A phenylalanine on a strand, with loops around it, marks the site examined here on YPO2857, an uncharacterized protein from Yersinia pestis. The binder is an antibody Fv, numbered sequentially along each chain. Every structure and change in binding described is computed, not measured.

The target: VPEPVASTPTMAELLQQPVYKARWQKMVKGQKNLPAWARKGAGTSGPYENITWGAQQYKVGSLCKPHDCSNNFMWVAFSNDKKHVWGLRVTVADKPEALDNPSKFATYQWLGRPNENIQAMLTAQLEKDPNWR

The starting design, our first incumbent: VH: EVQLVQSGAEVKKPGSSVKVSCKASGYTFTTSIIHWVRQAPGQGLEWIGEIDAEDGETKYNQKFKDRATLTVDKSTSTAYMELSSLRSEDTAVYYCARLLFLLGSVAFDVWGQGTLVTVSS VL: DIQMTQSPSSVSASVGDRVTITCKASQSIGLNLAWYQQKPGKSPKLLIYKGGNLFSGVPSRFSDSGSGTDFTLTISSLQPEDFATYFCQQDNGGSTTFGGGTKVEIK

A model of the two together, with the target as the first chain:
Amino acid sequence: VPEPVASTPTMAELLQQPVYKARWQKMVKGQKNLPAWARKGAGTSGPYENITWGAQQYKVGSLCKPHDCSNNFMWVAFSNDKKHVWGLRVTVADKPEALDNPSKFATYQWLGRPNENIQAMLTAQLEKDPNWR
Amino acid sequence: EVQLVQSGAEVKKPGSSVKVSCKASGYTFTTSIIHWVRQAPGQGLEWIGEIDAEDGETKYNQKFKDRATLTVDKSTSTAYMELSSLRSEDTAVYYCARLLFLLGSVAFDVWGQGTLVTVSS
Amino acid sequence: DIQMTQSPSSVSASVGDRVTITCKASQSIGLNLAWYQQKPGKSPKLLIYKGGNLFSGVPSRFSDSGSGTDFTLTISSLQPEDFATYFCQQDNGGSTTFGGGTKVEIK
Repeated sequence: VPEPVASTPTMAELLQQPVYKARWQKMVKGQKNLPAWARKGAGTSGPYENITWGAQQYKVGSLCKPHDCSNNFMWVAFSNDKKHVWGLRVTVADKPEALDNPSKFATYQWLGRPNENIQAMLTAQLEKDPNWR
Repeated sequence: EVQLVQSGAEVKKPGSSVKVSCKASGYTFTTSIIHWVRQAPGQGLEWIGEIDAEDGETKYNQKFKDRATLTVDKSTSTAYMELSSLRSEDTAVYYCARLLFLLGSVAFDVWGQGTLVTVSS
Repeated sequence: DIQMTQSPSSVSASVGDRVTITCKASQSIGLNLAWYQQKPGKSPKLLIYKGGNLFSGVPSRFSDSGSGTDFTLTISSLQPEDFATYFCQQDNGGSTTFGGGTKVEIK
């Protein structure tokens, strides 16, 4: 009999809950050039965490394109009151050189019209990746 | 708690096929990529392939692409690996594992208990 | 495919010892390396992912260092539950490869 493994809930699982799903759907409505995995809020997922940024708390986690996670991913934040969602979609060129310095080969798409403070928060999550720059 | 439970050990003759199951519980199965990895006796781990539990899309190690078939059944939260044209060198413990996205990379956070497949005449 | 070469294949150590295990990639993988622990008859468990990040519940005596092609797993003070085989793994988004493993045994 296999041992159960403790695991933290993932952002993809959070996005299956009705309130969060509805916020996501509202945010992506009308977005052009958004691929299907990102529009659905689906894909391979990481855990989400509650983080404090300034005086506010957010649920923050990540998603990526199945089978292509290094080159196609996003960071997602929900406000603690569940009224707002934002995203930072990151696309990295598929080149061997990008494995050493992915930020040099990256393009970015902001979702949900984050202000400068929210942009800084999501960028900080992205830059937690010690390989990013 | 998150768990991947695999089917029991199998003894097979050369030339036959085996189908190993991997039932997920404790999380939303369709949010995951399930990987299959094997470990021959006394040896390291060898990647076979991966399958997206949502749409069934697969990628295979080139070594196995002509003999391995990965499938999912969303209604039972179960992934399957079938390996055909079995040979004695296919004797191994076969594992399923869930892929997790961590800081722009991936790793396997949950593994099944393994399924021993023995191929002998 | 990217080849991962682990050394040593085994090491004998006593409780309290500092143990180091190396893993070498055939080409640069940046910091995209994970480490697993496997006890006899059990499946692997994730210890460390990308750039030295400890997975949930993993004790702080485990650490790694390195980048590009050369990586080291360190157990700073070996405990009885640490006698196991350790594997490194890379995944560049297209394929997954593992090192050959290092068995840590009681001296």

## Heavy-chain 31 and light-chain 30

Does predicted binding improve with phenylalanine in place of heavy-chain Thr31 and histidine in place of light-chain Gly30? No, it declines sharply. Thr31 rests against the target's helical Ala12 and Glu13, while Gly30 grazes its Leu99, Asp100 and Asn131. The variant cannot be placed reliably, so neither edit can be singled out.

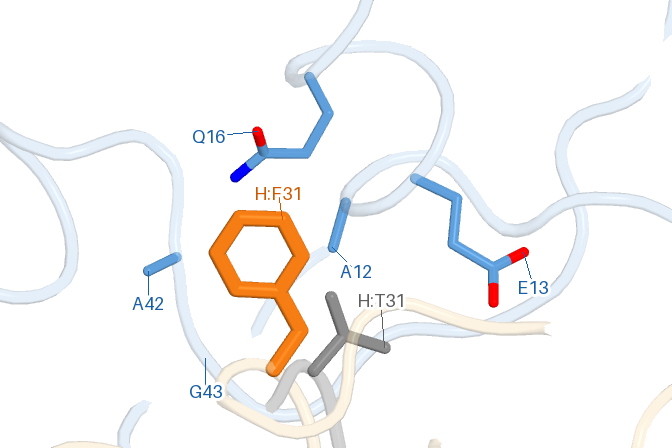
Phenylalanine in place of heavy-chain Thr31 near target Ala12 and Glu13, with the old side chain gray, the new orange and the target's residues blue. Throughout, dashed lines are the polar contacts of just the one model drawn; the description keeps to bonds found in a majority of the models.

## Light-chain 32

Judge phenylalanine in place of light-chain Asn32: does modelled binding drop? No, it holds steady. Asparagine skims target Leu99 and Asn131; the ring settles against Ser70 and Leu99. Two heavy-chain contacts with target Pro66 disappear, perhaps offsetting that packing.

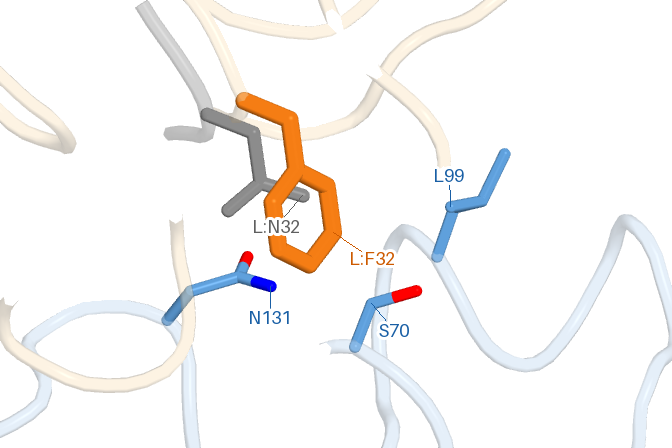
Phenylalanine in place of light-chain Asn32, with target Ser70 and Leu99.

## Heavy-chain 104

Is predicted binding preserved, improved or reduced with arginine in place of heavy-chain Gly104? Improved, and this variant becomes the incumbent. The CDR-H3 glycine scarcely reaches target Ser70 and Asp129. Arginine forms a salt bridge with Asp129, hydrogen-bonds with Ser70, and lies against target Phe73, Pro102 and Trp132. Its long stem and charged tip plausibly suit this aromatic and acidic patch, outweighing contacts lost at target Pro66 and His67.

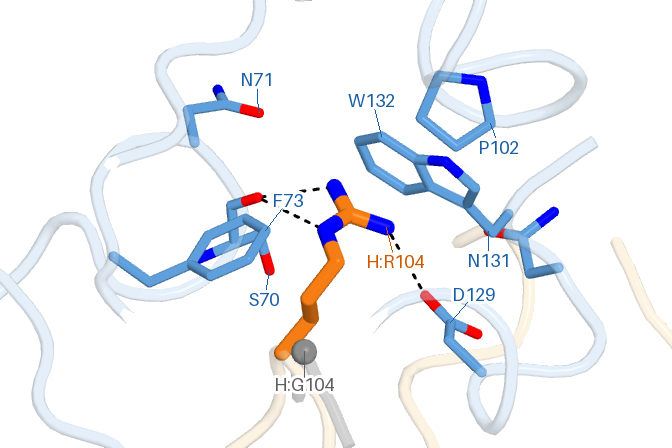
Arginine in place of heavy-chain Gly104, with target Ser70, Phe73, Asp129 and Trp132.

## Position 28 of both chains

What do histidine in place of heavy-chain Thr28 and phenylalanine in place of light-chain Ser28 do to predicted affinity? Nothing meaningful. Histidine keeps the backbone hydrogen bond to target Glu13, adds one from its side chain and reaches Gln16. Phenylalanine firms up a faint touch on target Leu99 and Asp100. The extra contact brings no evident benefit.

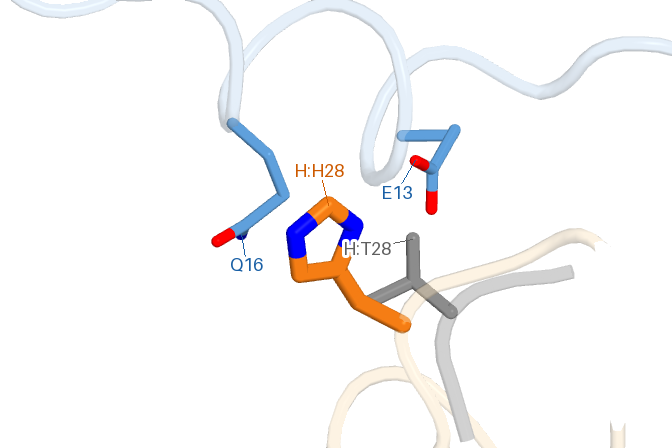
Histidine in place of heavy-chain Thr28, with target Glu13 and Gln16.

## Heavy-chain 31 and light-chain 96

Can you tell whether valine in place of heavy-chain Thr31, with leucine in place of light-chain Thr96, improves computed affinity? It does, and both edits carry forward. Valine swaps a hydroxyl for a methyl, keeps target Ala12 and Glu13, and adds Gln16. Neither residue at light-chain 96 steadily touches the target, though light-chain Asn32 gains a hydrogen bond to target Ser70. A better fit on the helix is plausible, but so is an indirect effect of leucine.

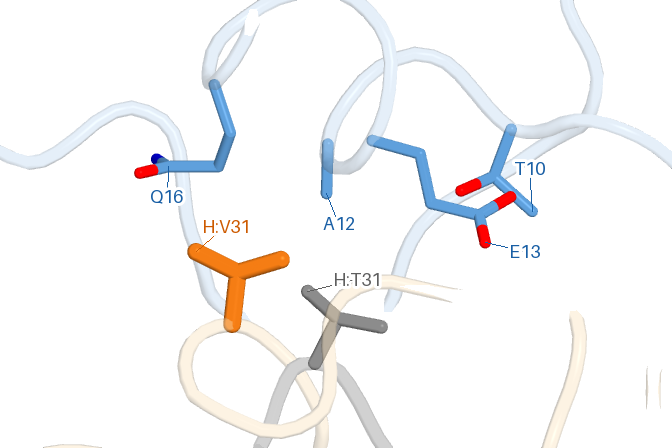
Valine in place of heavy-chain Thr31, with target Ala12, Glu13 and Gln16.

## Heavy-chain 31

Against the incumbent, does leucine in place of heavy-chain Val31 improve predicted binding? No, it falls steeply. Leucine retains valine's partners and reaches target Ala42, but other heavy-chain contacts with target Gly46, Pro47 and His67 are lost. The longer branch may shift how this particular design sits.

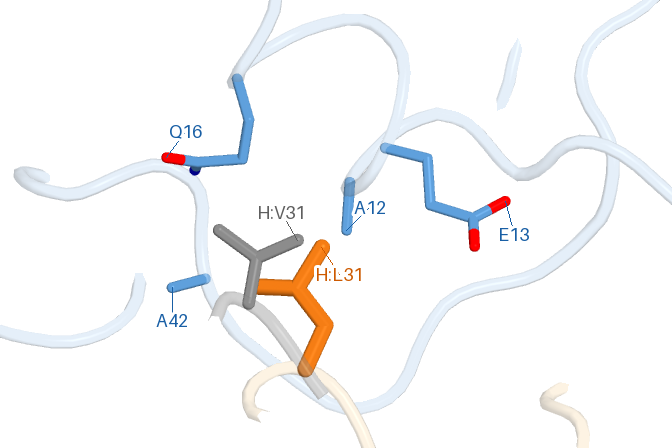
Leucine in place of heavy-chain Val31, with target Ala12, Glu13, Gln16 and Ala42.

## Heavy-chain 104

Consider methionine in place of heavy-chain Arg104: does modelled binding drop? Yes, a long way. Methionine touches target Phe73, Leu126 and Asp129, but gives up the salt bridge and the hydrogen bonds with Ser70. A nonpolar side chain is probably a poor neighbor for that aspartate.

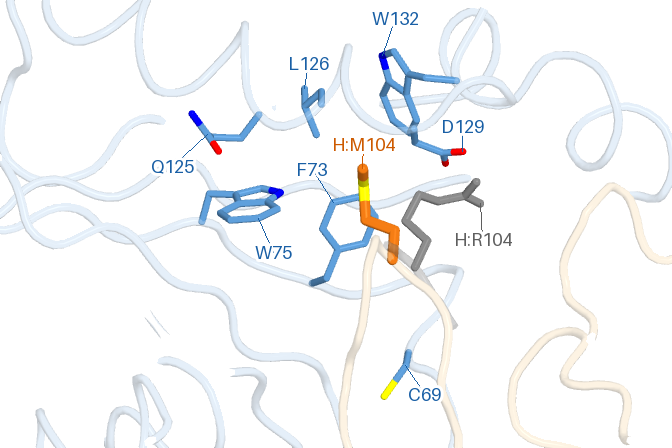
Methionine in place of heavy-chain Arg104, with target Phe73, Leu126 and Asp129.

## Heavy-chain 31

With tyrosine in place of heavy-chain Val31, is expected binding preserved, improved or reduced? Preserved. Tyrosine leaves target Ala12 and Glu13, keeps Gln16 and hydrogen-bonds to Lys21. This looks like an even trade, so size alone does not rule a residue out here.

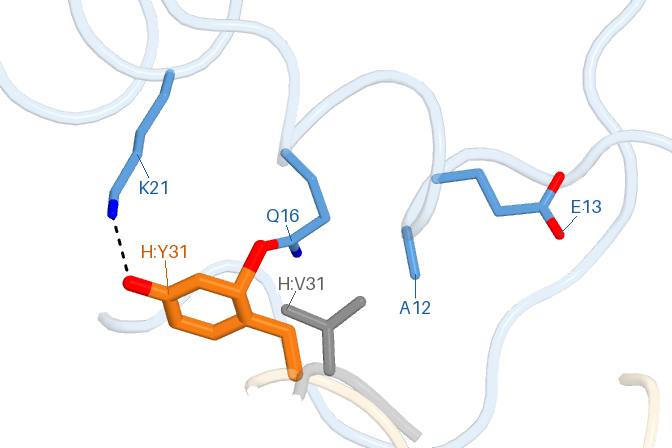
Tyrosine in place of heavy-chain Val31, with target Gln16 and Lys21.

## Heavy-chain 33 and 59

What happens to predicted affinity with tyrosine in place of heavy-chain Ile33 and serine in place of heavy-chain Lys59? It stays level. Tyrosine meets target Pro66 as isoleucine does, while the short serine nearly loses lysine's contact with target His67. This region seems tolerant.

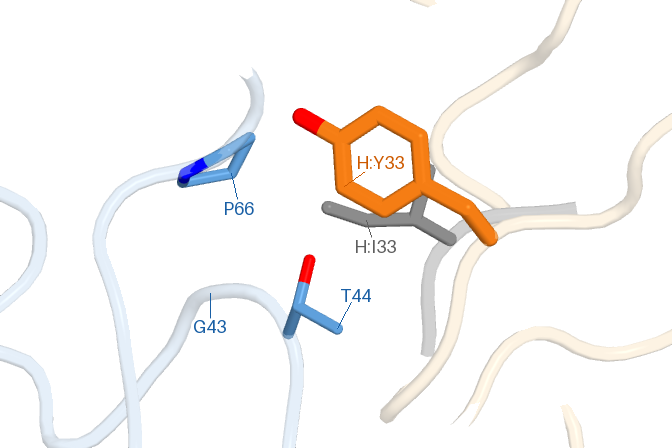
Tyrosine in place of heavy-chain Ile33, with target Gly43, Thr44 and Pro66.

## Heavy-chain 104

Would you say asparagine in place of heavy-chain Arg104 improves computed affinity? No, it is steady, and arginine stays. Asparagine loses the salt bridge and the bonds with target Ser70, yet touches Phe73 and hydrogen-bonds to Asp129, Trp75 and the Leu126 backbone. Set beside methionine, this suggests that polar pairing matters here and a positive charge is optional.

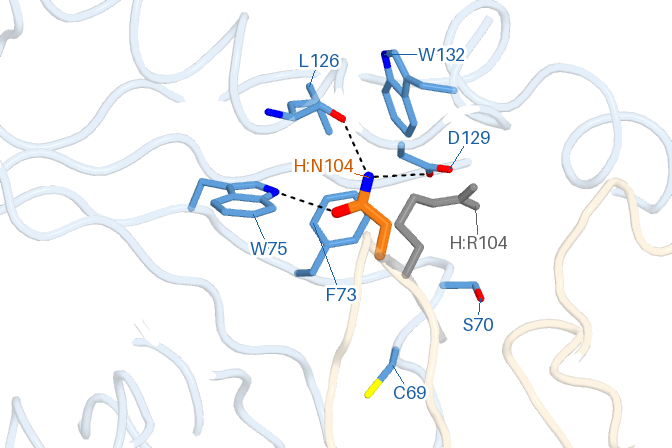
Asparagine in place of heavy-chain Arg104, with target Trp75, Leu126 and Asp129.

## Light-chain 28

Does valine in place of light-chain Ser28 beat the incumbent's predicted binding? No, they are on a par. Serine only brushes target Leu99, whereas valine rests against it. The nonpolar match apparently adds little.

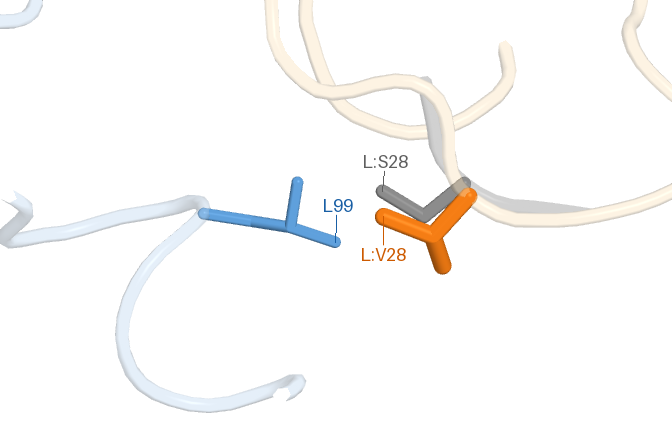
Valine in place of light-chain Ser28, with target Leu99.

## Heavy-chain 59

Weigh glutamine in place of heavy-chain Lys59: does modelled binding fall? No, it holds. Both side chains lie against target His67, so lysine's charge appears dispensable.

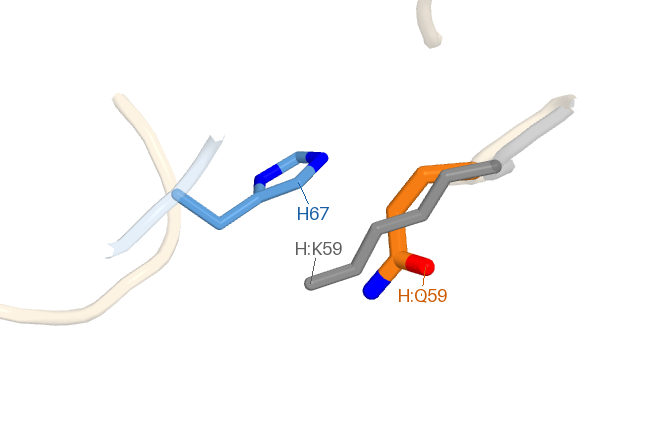
Glutamine in place of heavy-chain Lys59, with target His67.

## Heavy-chain 32

Does phenylalanine in place of heavy-chain Ser32 preserve, improve or reduce predicted binding? It improves it, and the edit joins the incumbent. Serine has no lasting target contact, while the ring reaches target Thr10 and Glu13, probably filling unused space beside the helix. Hydrogen bonds also appear from heavy-chain Thr28 to target Glu13 and from heavy-chain Arg98 to target Ser7.

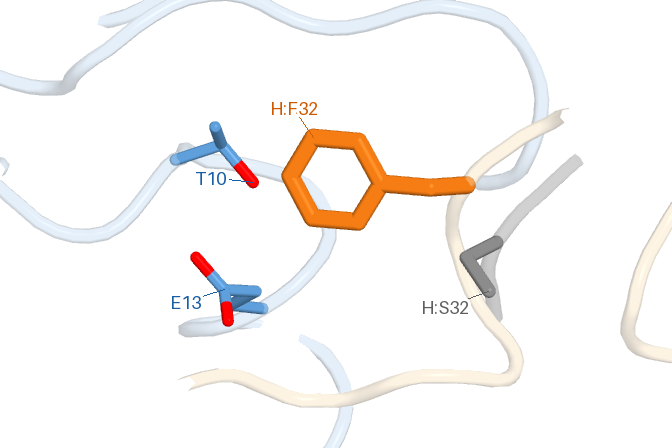
Phenylalanine in place of heavy-chain Ser32, with target Thr10 and Glu13.

## Light-chain 32

What does phenylalanine in place of light-chain Asn32 do to this incumbent's expected affinity? Nothing appreciable. Asparagine now hydrogen-bonds to target Ser70; the ring exchanges that for packing against Ser70 and Leu99. Heavy-chain Arg104 also loses a bond to that serine, and the gains and losses seem to cancel.

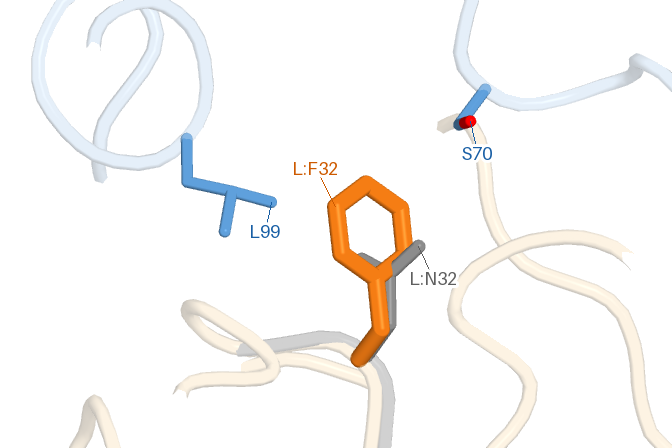
Phenylalanine in place of light-chain Asn32, with target Ser70 and Leu99.

## Heavy-chain 28 and 33

Can anyone say whether isoleucine in place of heavy-chain Thr28, with phenylalanine in place of heavy-chain Ile33, raises predicted affinity? No, it is about the same. Isoleucine lacks threonine's hydroxyl bond to target Glu13, but keeps the backbone bond and adds contact with Gln16. Phenylalanine simply takes over the packing against target Pro66.

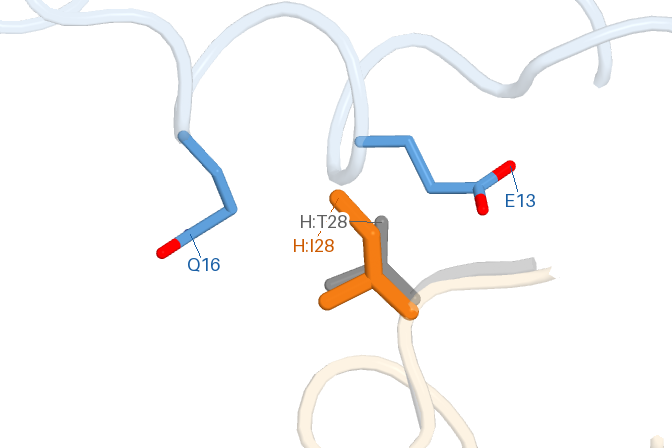
Isoleucine in place of heavy-chain Thr28, with target Glu13 and Gln16.

## Heavy-chain 31

With heavy-chain Phe32 present, does leucine in place of heavy-chain Val31 improve computed binding? No, it is on a par. Leucine again adds target Ala42 to valine's partners, while contacts elsewhere with target Pro66, His67 and Ser7 slip. The earlier steep penalty is absent, so the neighboring ring seems to matter, though the contacts do not clearly show why.

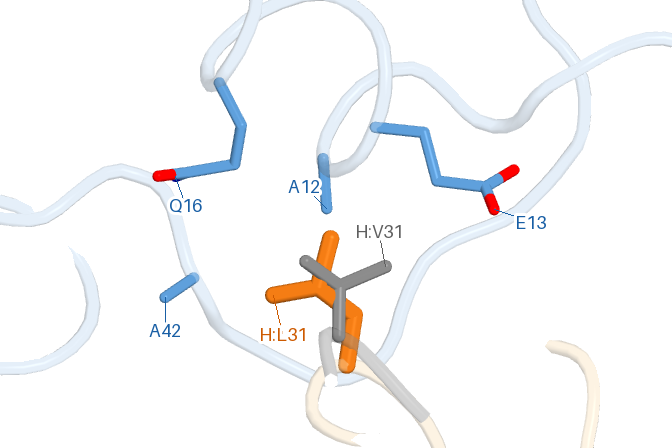
Leucine in place of heavy-chain Val31, with target Ala12, Glu13, Gln16 and Ala42.

## Heavy-chain 101 and 104

Judge glutamine in place of heavy-chain Phe101 together with valine in place of heavy-chain Arg104: does predicted binding drop? Yes, severely, and no trustworthy arrangement emerges. In the incumbent, Phe101 nestles among target Thr44, Ser45, Ser62, Leu63, Cys64, Cys69 and Phe73, its backbone bonded to that of Ser45. Glutamine lacks the ring, and valine cannot replace arginine's pairing with target Asp129. Either loss, or both, could be responsible.

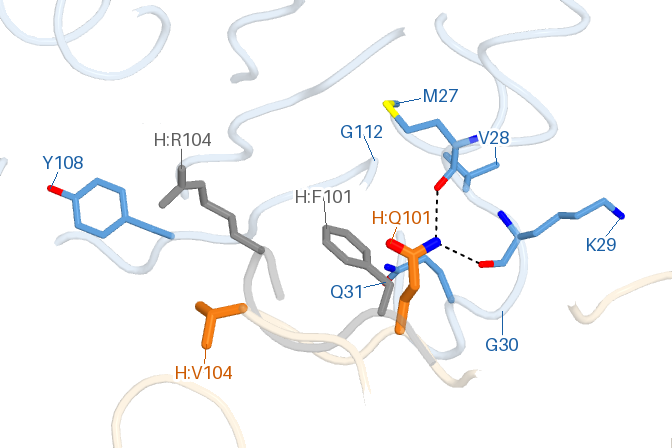
Glutamine in place of heavy-chain Phe101 and valine in place of heavy-chain Arg104, with the old binder overlaid on the new pose near target Met27 to Gln31 and Tyr108.

## What the target wants

The best design is the variant that introduces heavy-chain Phe32, carrying heavy-chain Val31 and Arg104 and light-chain Leu96 as well. Its interface is confidently modelled, and its predicted binding is far better than the starting design's.

Its sequence: VH: EVQLVQSGAEVKKPGSSVKVSCKASGYTFTVFIIHWVRQAPGQGLEWIGEIDAEDGETKYNQKFKDRATLTVDKSTSTAYMELSSLRSEDTAVYYCARLLFLLRSVAFDVWGQGTLVTVSS VL: DIQMTQSPSSVSASVGDRVTITCKASQSIGLNLAWYQQKPGKSPKLLIYKGGNLFSGVPSRFSDSGSGTDFTLTISSLQPEDFATYFCQQDNGGSLTFGGGTKVEIK

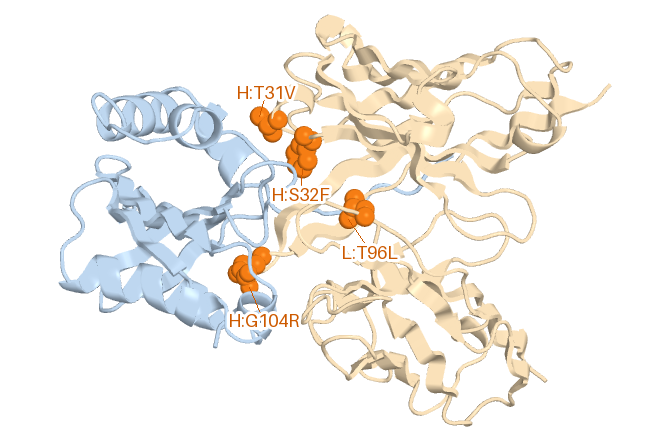
The final complex, target pale blue and binder pale orange, with side chains that differ from the start as orange spheres.

The predictions favor an interface led by the heavy chain. In CDR-H3, they favor a polar partner for target Asp129 at position 104, either arginine or asparagine, beside the well-enclosed Phe101, although that ring is never tested alone. In CDR-H1, they favor phenylalanine at 32 against target Thr10 and Glu13, with valine at 31; tyrosine matches valine where tried, while leucine depends on its surroundings.

The edits tried at heavy-chain 28, 33 and 59 and light-chain 28 and 32 leave predicted binding about level, even when they add contact. What the predictions warn against is a nonpolar side chain such as methionine at heavy-chain 104, or giving up that position's polar bonds together with the ring at heavy-chain 101.